# Shaping a nanobody against CusF

The starting design is a nanobody modelled against the strands of CusF, a copper-binding protein from Alphaproteobacteria. Structures and outcomes alike are computed, not measured.

Target sequence: MKKILPAILLAIATAGASQPAFAHGATQPKHGGIVSMSGETLFELVNAPTGIQLFVVDDDEPVVATAMTAKLSLDAGGKTQNIMLKPAAGNRFDGPVLKLKPGAKLGVLVIDKTSQAHLGTTFIIK

Starting nanobody: EVQLVESGGGLVQPGGSLRLSCAASGRTDSVNIAGWFRQAPGKGRELVASIFLSGDVTYYPDSVEGRFTISRDNAKRMVYLQMNSLRAEDTAVYYCAADPNTGRLSLFAYWGQGTQVTVSS

The predicted pose of the binder on its target:
């Protein structure tokens, strides 16, 4: 069983934050999107003209998208819209074109089909 | 410690509906993932619904998609499973489960005792 690293930074960095503020919060996007770290899972969201792209790295290992199910929840005008993403090459998941206004909340849930591990984060669009 | 108690199980006819409830107590303010699992005799435990609470994202496997709905009431510390269009193969013990964190590789940290659902004419 892989032990969760006792992230010394979690006790110091922030109260209640979903992101350890230190090393992980400084990670640069690899695909030109916005990044969110939740535990040991790094999520990158790209709002491309062709549609939403989500890239997932768990414990420094890119996930295998075809082994996962990924969903988004978009809070649009007080109503929640659920969006199933499709696995694409490597660790990418593809979704439809979305109009993402500043302040919009995007919840992300990625589930390993075999282990049932639940990987998730929330993006706030700026 | 989080304690989970299921209720609402029972006997129902095929095509019927049933609503399961899961009451959480203890250190529930850290729970961020909740789910429902079921186990039929001689089979492994399978996930039938989950919710990422802070992200408000729900998940259902194909076997129950469109028939089952997970929901929550944060003020009451409750998670629900609405089961519609029930079939004989939905007969199982249903368990509520919860976890404080995402990123777990295998198991939810907390489990209820289970409630029996029997779909039979």
């Amino acid at each position: 069983m892989k032990k969760i690293l006792p992230a010394i930074l979690l006790a110091i960095a922030t109260a209640g934050a979903s992101q350890p503020a230190f090393a992980h919060g400084a990670t640069q996007p690899k695909h030109g999107g916005i990044v969110s770290m939740s535990g040991e899972t790094l999520f990158e969201l790209v709002n491309a003209p062709t549609g939403i792209q989500l890239f997932v790295v768990d414990d420094d290992e890119p996930v295998v998208a075809t082994a996962m199910t990924a969903k988004l929840s978009l809070d649009a005008g007080g109503k929640t819209q659920n969006i199933m993403l499709k696995p694409a090459a490597g660790n990418r998941f593809d979704g439809p074109v979305l109009k993402l206004k500043p302040g919009a909340k995007l919840g992300v849930l990625v589930i390993d089909k075999t282990s049932q591990a639940h990987l998730g984060t929330t993006f706030i669009i700026k | 410690e989080v304690q989970l108690v299921e209720s609402g199980g029972g006997l129902v006819q095929p095509g019927g509906s049933l609503r399961l409830s899961c009451a959480a107590s203890g250190r529930t303010d850290s729970v961020n993932i909740a789910g429902w699992f079921r186990q039929a005799p001689g089979k492994g435990r399978e996930l039938v619904a989950s919710i990422f609470l802070s992200g408000d994202v729900t998940y259902y496997p194909d076997s129950v998609e469109g028939r089952f709905t997970i929901s929550r009431d944060n003020a009451k510390r409750m998670v629900y499973l609405q089961m519609n269009s029930l079939r004989a193969e939905d007969t199982a013990v249903y368990y509520c489960a919860a976890d404080p964190n995402t990123g777990r590789l295998s198991l939810f940290a907390y489990w209820g005792q289970g409630t029996q659902v029997t779909v039979s004419s």

Numbering runs sequentially along each chain, not by an antibody scheme, and every swap is in the binder.

The binder's CDR2 loop supplies much of the contact. Its Phe52 and Val57 cover the surface around target Leu109, while Tyr59 rests on target Thr69 and Ile111. Binder Ile33, Ser50 and Phe108 gather around target His118, with Ser50 forming a hydrogen bond.

## Round 1: histidine in place of Asn101, glutamate in place of Leu105

Is this pair a gain, a loss or a wash?

Prediction: a gain, and both swaps carry forward. Position 101 has no steady contact before or after, and Glu105 gives up leucine's faint touch on target Ala117. These contacts do not explain the improvement.

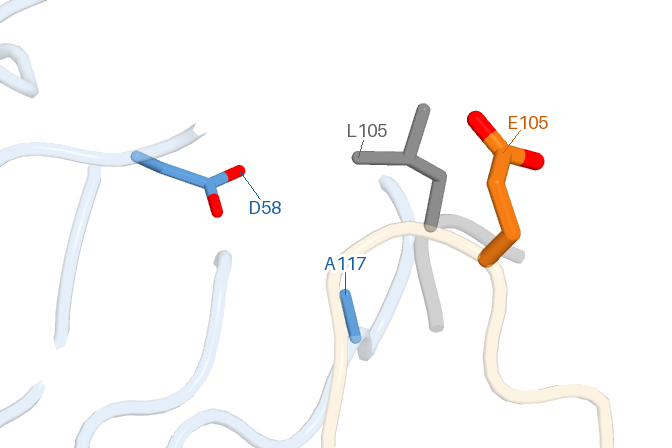
Glutamate in place of Leu105 near target Asp58 and Ala117, with the old side chain gray, the new orange and the target's residues blue. In every panel, a dashed line is a polar contact in that particular model; some don't hold up in repeat predictions, and the text doesn't count them.

## Round 2: leucine in place of Phe52, glycine in place of Ser106

Are these swaps bad news for binding?

Prediction: yes, and both are dropped. Leu52 keeps target Gly120 and adds Gly107, but loses the ring's contacts with Val108, Leu109 and Thr121. Position 106 only grazes the target either way. Despite new contacts elsewhere, hydrogen bonds to target Ser73 and Ser38 disappear, which may contribute.

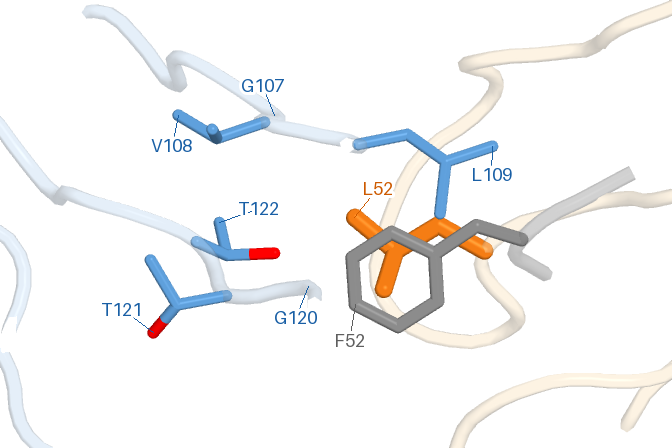
Leucine in place of Phe52 beside target Gly107, Leu109 and Gly120.

## Round 3: isoleucine in place of Phe52, glutamate in place of Ser54, glutamine in place of Gly55

Would this variant be preferred over the running best?

Prediction: no, the running best binds far better. The pose shifts, putting Ile52 against target Leu109 and His118, and Gln55 against target Thr121. Position 54 loses its backbone hydrogen bond to target Lys105, and binder Val57 leaves target Lys71 and Ser73. The loop seems to have been unseated.

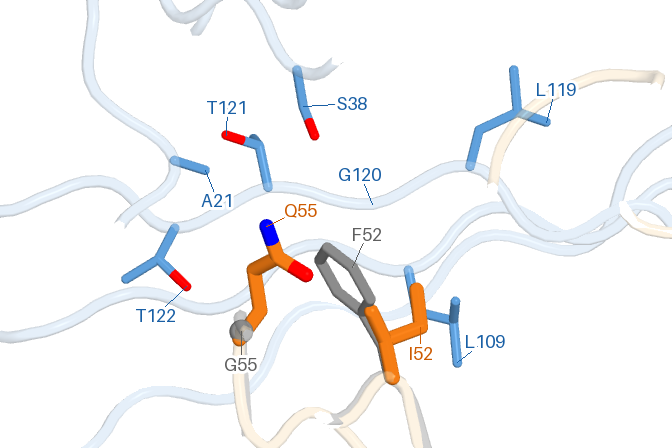
Isoleucine in place of Phe52 and glutamine in place of Gly55 near target Leu109 and Thr121, with the old binder laid onto the new pose.

## Round 4: leucine in place of Phe52, serine in place of Gly55, valine in place of Asp99

Does the binder now attach better than before?

Prediction: yes, and all three swaps join the running best. Leu52 lies against target Gly107, Gly120 and Thr121. Ser55 offers a hydroxyl that glycine lacks, hydrogen bonding to target Thr122, while Val99 brushes target His118. Binder Asn32 gains hydrogen bonds to target Ser38 and Gly120, though binder Thr102 loses its bond to that serine. Leu52 also appears in round 2's loss, so its companions evidently matter.

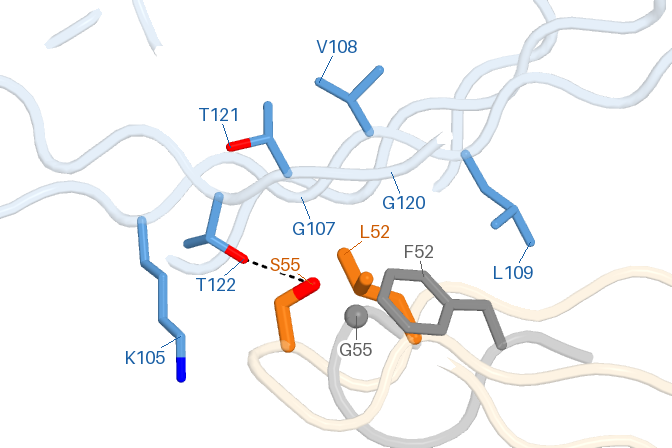
Leucine in place of Phe52 and serine in place of Gly55 near target Gly107, Gly120 and Thr122.

## Round 5: methionine in place of Leu52, serine in place of Thr58, glutamate in place of Gly103

How do these swaps alter the interaction?

Prediction: they diminish it. Met52 loses target Gly107, while Ser58 preserves the backbone bond to target Lys71. Glu103 gains a backbone bond to target Glu40 but brings two negative charges together. That repulsion, and the loss of binder Asn32's hydrogen bonds, are plausible costs.

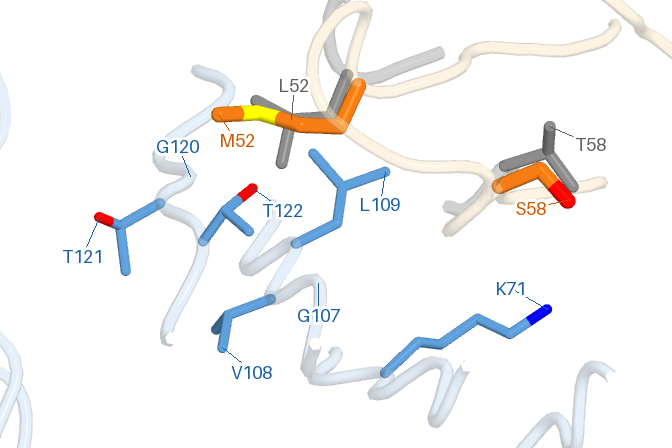
Methionine in place of Leu52 and serine in place of Thr58 near target Lys71, Gly120 and Thr121.

## Round 6: histidine in place of Ser50, threonine in place of Val57

Gain, loss or wash?

Prediction: a large loss, with no reliable placement of the binder. Histidine may be too bulky where serine bonds to target His118. Threonine matches valine's shape but brings a hydroxyl to the greasy surface of target Leu109. Either could be responsible.

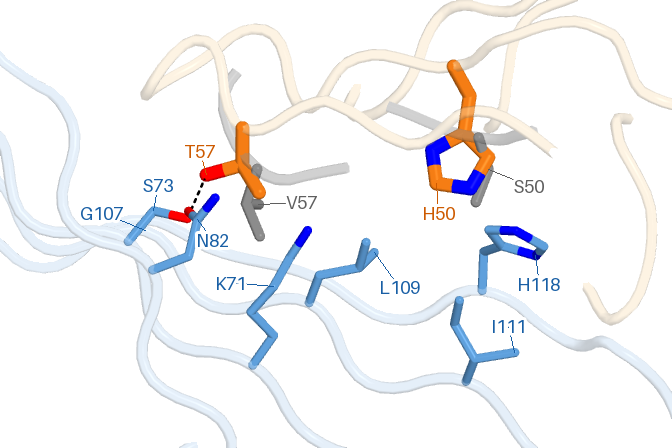
Threonine in place of Val57 and histidine in place of Ser50 near target Leu109 and His118.

## Round 7: leucine in place of Ser50, glycine in place of Ser55, arginine in place of Tyr59

Is this trio bad news for binding?

Prediction: yes, very bad, and the docking becomes uncertain. The swaps remove the hydroxyls that bond to target His118 and Thr122. They also trade the ring resting on target Ile111 for a positive charge, perhaps unwelcome near target Lys71.

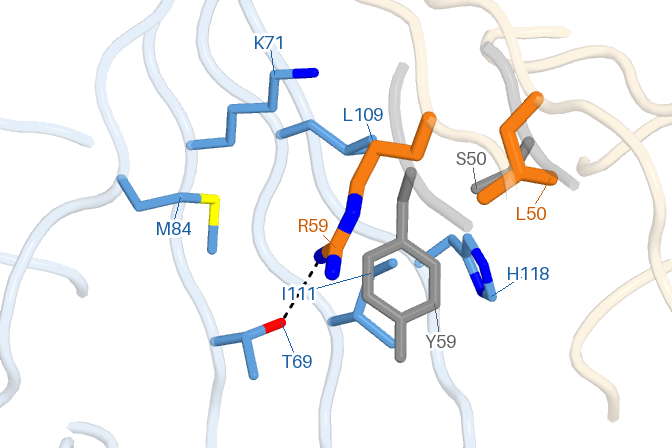
Arginine in place of Tyr59 and leucine in place of Ser50 near target Lys71, Ile111 and His118.

## Round 8: alanine in place of Val57, glutamate in place of Tyr59

Would this variant engage the target better than the running best?

Prediction: no, it binds less well. Glu59 forms a salt bridge with target Lys71 and keeps Ile111, but leaves Thr69. The shorter Ala57 no longer reaches target Lys71 or Ser73. The new charge pair apparently cannot repay the lost packing.

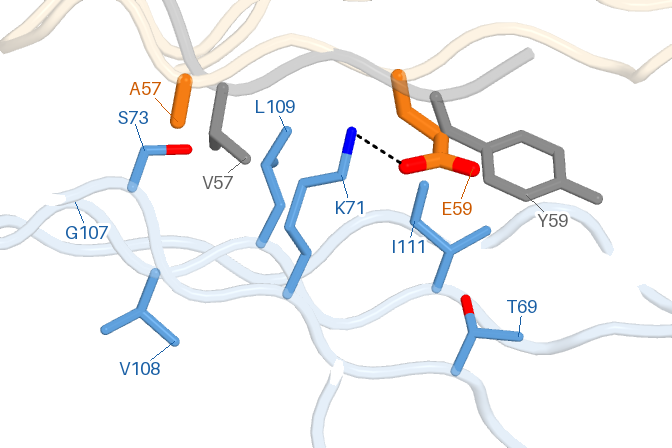
Alanine in place of Val57 and glutamate in place of Tyr59 near target Lys71, Ser73 and Ile111.

## Round 9: phenylalanine in place of Leu52, leucine in place of Thr58, tyrosine in place of Ser106

Does the binder attach better after these swaps?

Prediction: no, far less well. Phe52 trades target Gly107 for Leu109, Leu58 adds a backbone bond to target Asn82, and Tyr106 reaches target Ala117 and the backbone of Glu40. However, binder Asn32 loses its hydrogen bonds and binder Ile33 leaves target Leu109. These changes do not clearly explain so large a drop.

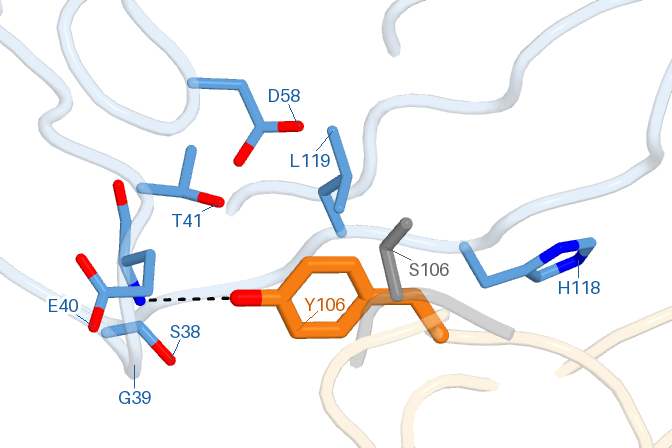
Tyrosine in place of Ser106 near target Glu40, His118 and Leu119.

## Round 10: methionine in place of Ser55, phenylalanine in place of Ser106

What does this pair do to the interaction?

Prediction: it leaves it about the same, and neither swap is kept. Met55 exchanges the hydrogen bond to target Thr122 for broad packing around target Ser73 and Lys105. Phe106 adds target Ala117 and retains the backbone bond to His118. Binder Ser54 loses its bond to target Lys105, so gains and losses may cancel.

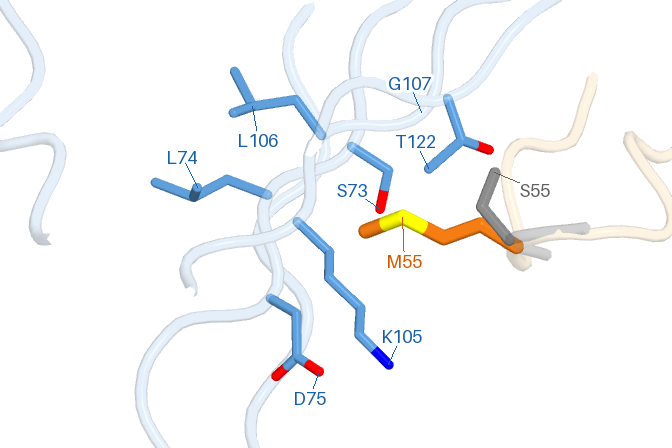
Methionine in place of Ser55 among target Ser73, Asp75, Lys105 and Thr122.

## Round 11: glycine in place of Ile33, lysine in place of Leu52, phenylalanine in place of Tyr59

Is this a gain, a loss or a wash?

Prediction: a large loss, without a dependable pose. Glycine removes the side chain touching target Leu109 and His118, and lysine brings charge to an uncharged patch. Both look more disruptive than losing tyrosine's hydroxyl, though none is tested alone.

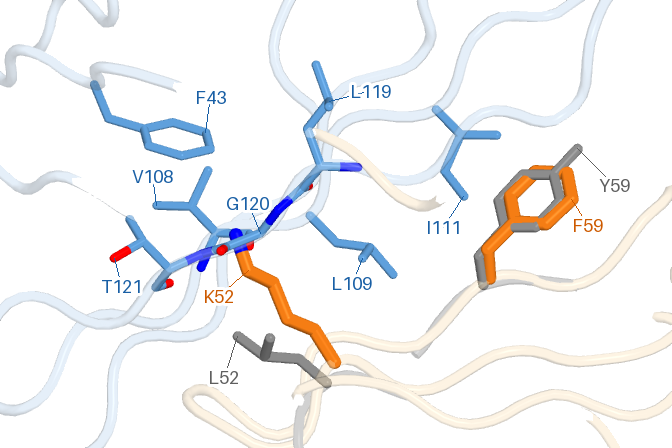
Phenylalanine in place of Tyr59 and lysine in place of Leu52, laid onto the earlier pose near target Leu109, Ile111 and Gly120.

## Round 12: proline in place of Leu52, leucine in place of Phe108

Should we expect bad news for binding here?

Prediction: yes, binding is far worse and the binder's position unresolved. Proline restricts the backbone and may distort CDR2, while Leu108 removes an aromatic partner of target His118.

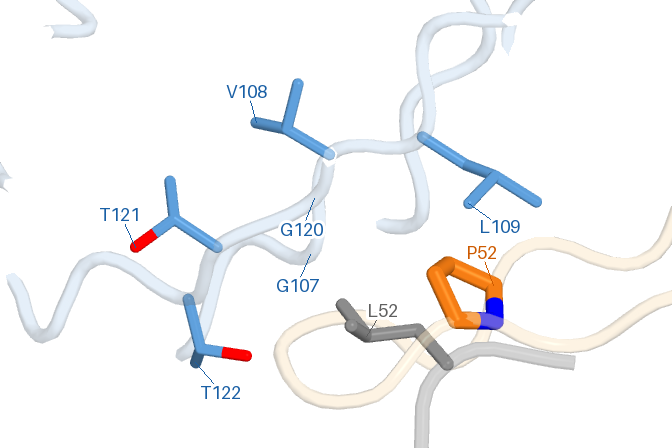
Proline in place of Leu52, laid onto the earlier pose near target Gly107, Gly120 and Thr121.

## Round 13: serine in place of Asn32, serine in place of Thr58, histidine in place of Arg104

Is this variant preferable to the running best?

Prediction: no, neither binds better, so the running best stays. Ser32 forfeits asparagine's hydrogen bonds, and Ser58 keeps the backbone bond to target Lys71. His104 exchanges a salt bridge with target Asp59 for contact with target Glu40. The lost bonds seem dispensable, which weakens the case for blaming Asn32's bonds in round 5.

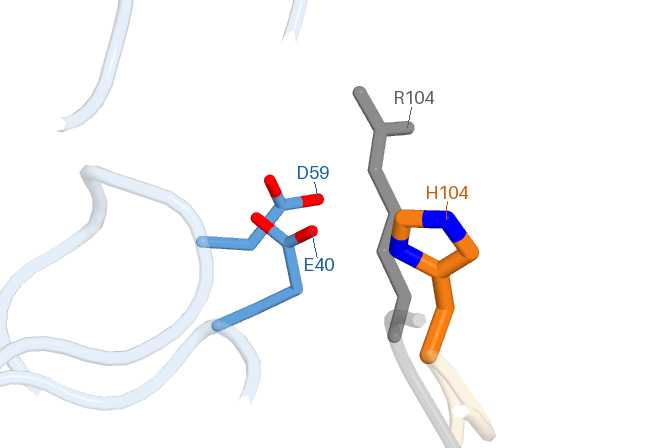
Histidine in place of Arg104 near target Glu40 and Asp59.

## Round 14: tyrosine in place of Asn32, threonine in place of Asp56, glycine in place of Ser106

Does the binder attach better with this trio?

Prediction: yes, and all three swaps carry forward. Tyr32 replaces hydrogen bonds with packing on target Gly120. Unlike the aspartate, which has no steady contact, Thr56 hydrogen bonds to target Ser73 and Asp75. A neutral hydroxyl plausibly suits that acidic neighbour better. Gly106 leaves target Leu119 but keeps the backbone bond to His118, and binder Val57 gains one to target Ser73. The credit cannot be divided.

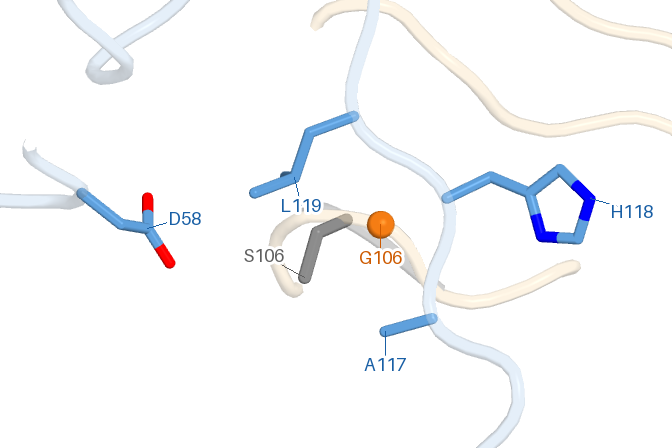
Glycine in place of Ser106 near target Ala117, His118 and Leu119.

## Round 15: leucine in place of Tyr32, arginine in place of Ser50, tryptophan in place of Tyr59

How does the interaction respond to these swaps?

Prediction: it is greatly diminished, and no trustworthy pose emerges. Leucine removes the ring lying on target Gly120, while arginine and tryptophan may crowd target His118 and Ile111 respectively.

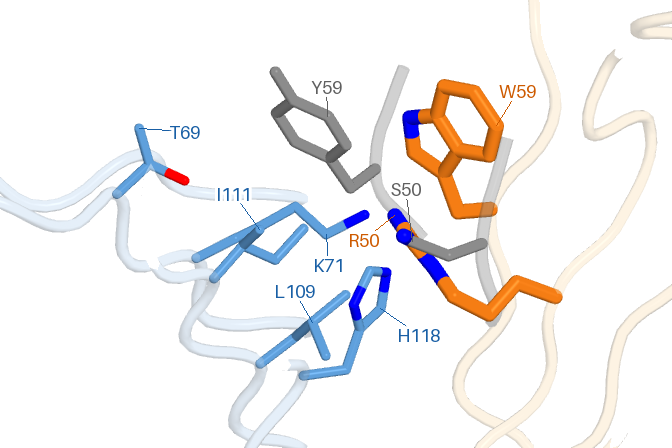
Arginine in place of Ser50 and tryptophan in place of Tyr59 near target Thr69, Ile111 and His118.

## What CusF wants from a binder

The overall best comes from round 14 and includes the swaps of rounds 1 and 4. It is predicted to bind far better than the start, with a confidently modelled interface.

Final nanobody: EVQLVESGGGLVQPGGSLRLSCAASGRTDSVYIAGWFRQAPGKGRELVASILLSSTVTYYPDSVEGRFTISRDNAKRMVYLQMNSLRAEDTAVYYCAAVPHTGREGLFAYWGQGTQVTVSS

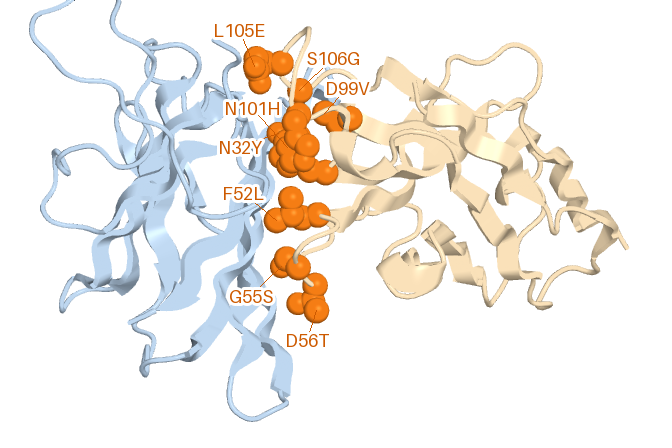
The final complex, with the target pale blue, the binder pale orange and side chains that differ from the start as orange spheres.

Since swaps always come in groups, each preference is an inference. The predictions favor nonpolar packing around target Leu109 from binder Ile33, Leu52 and Val57, with tyrosines at binder positions 32 and 59 covering target Gly120 and Ile111. Around target His118, they favor a small hydrogen-bonding Ser50, an aromatic Phe108 and a backbone bond from binder position 106.

Along CDR2, they favor small, neutral hydroxyl side chains: binder Ser54, Ser55 and Thr56 finish bonded to target Thr122, Ser73 and Asp75. Binder position 58 holds target Lys71 through its backbone and appears to tolerate serine as well as threonine.

The predictions discourage bulk at binder position 50, charge or proline at 52, a smaller or more polar residue at 57, replacing Tyr59, and an acid beside target Glu40.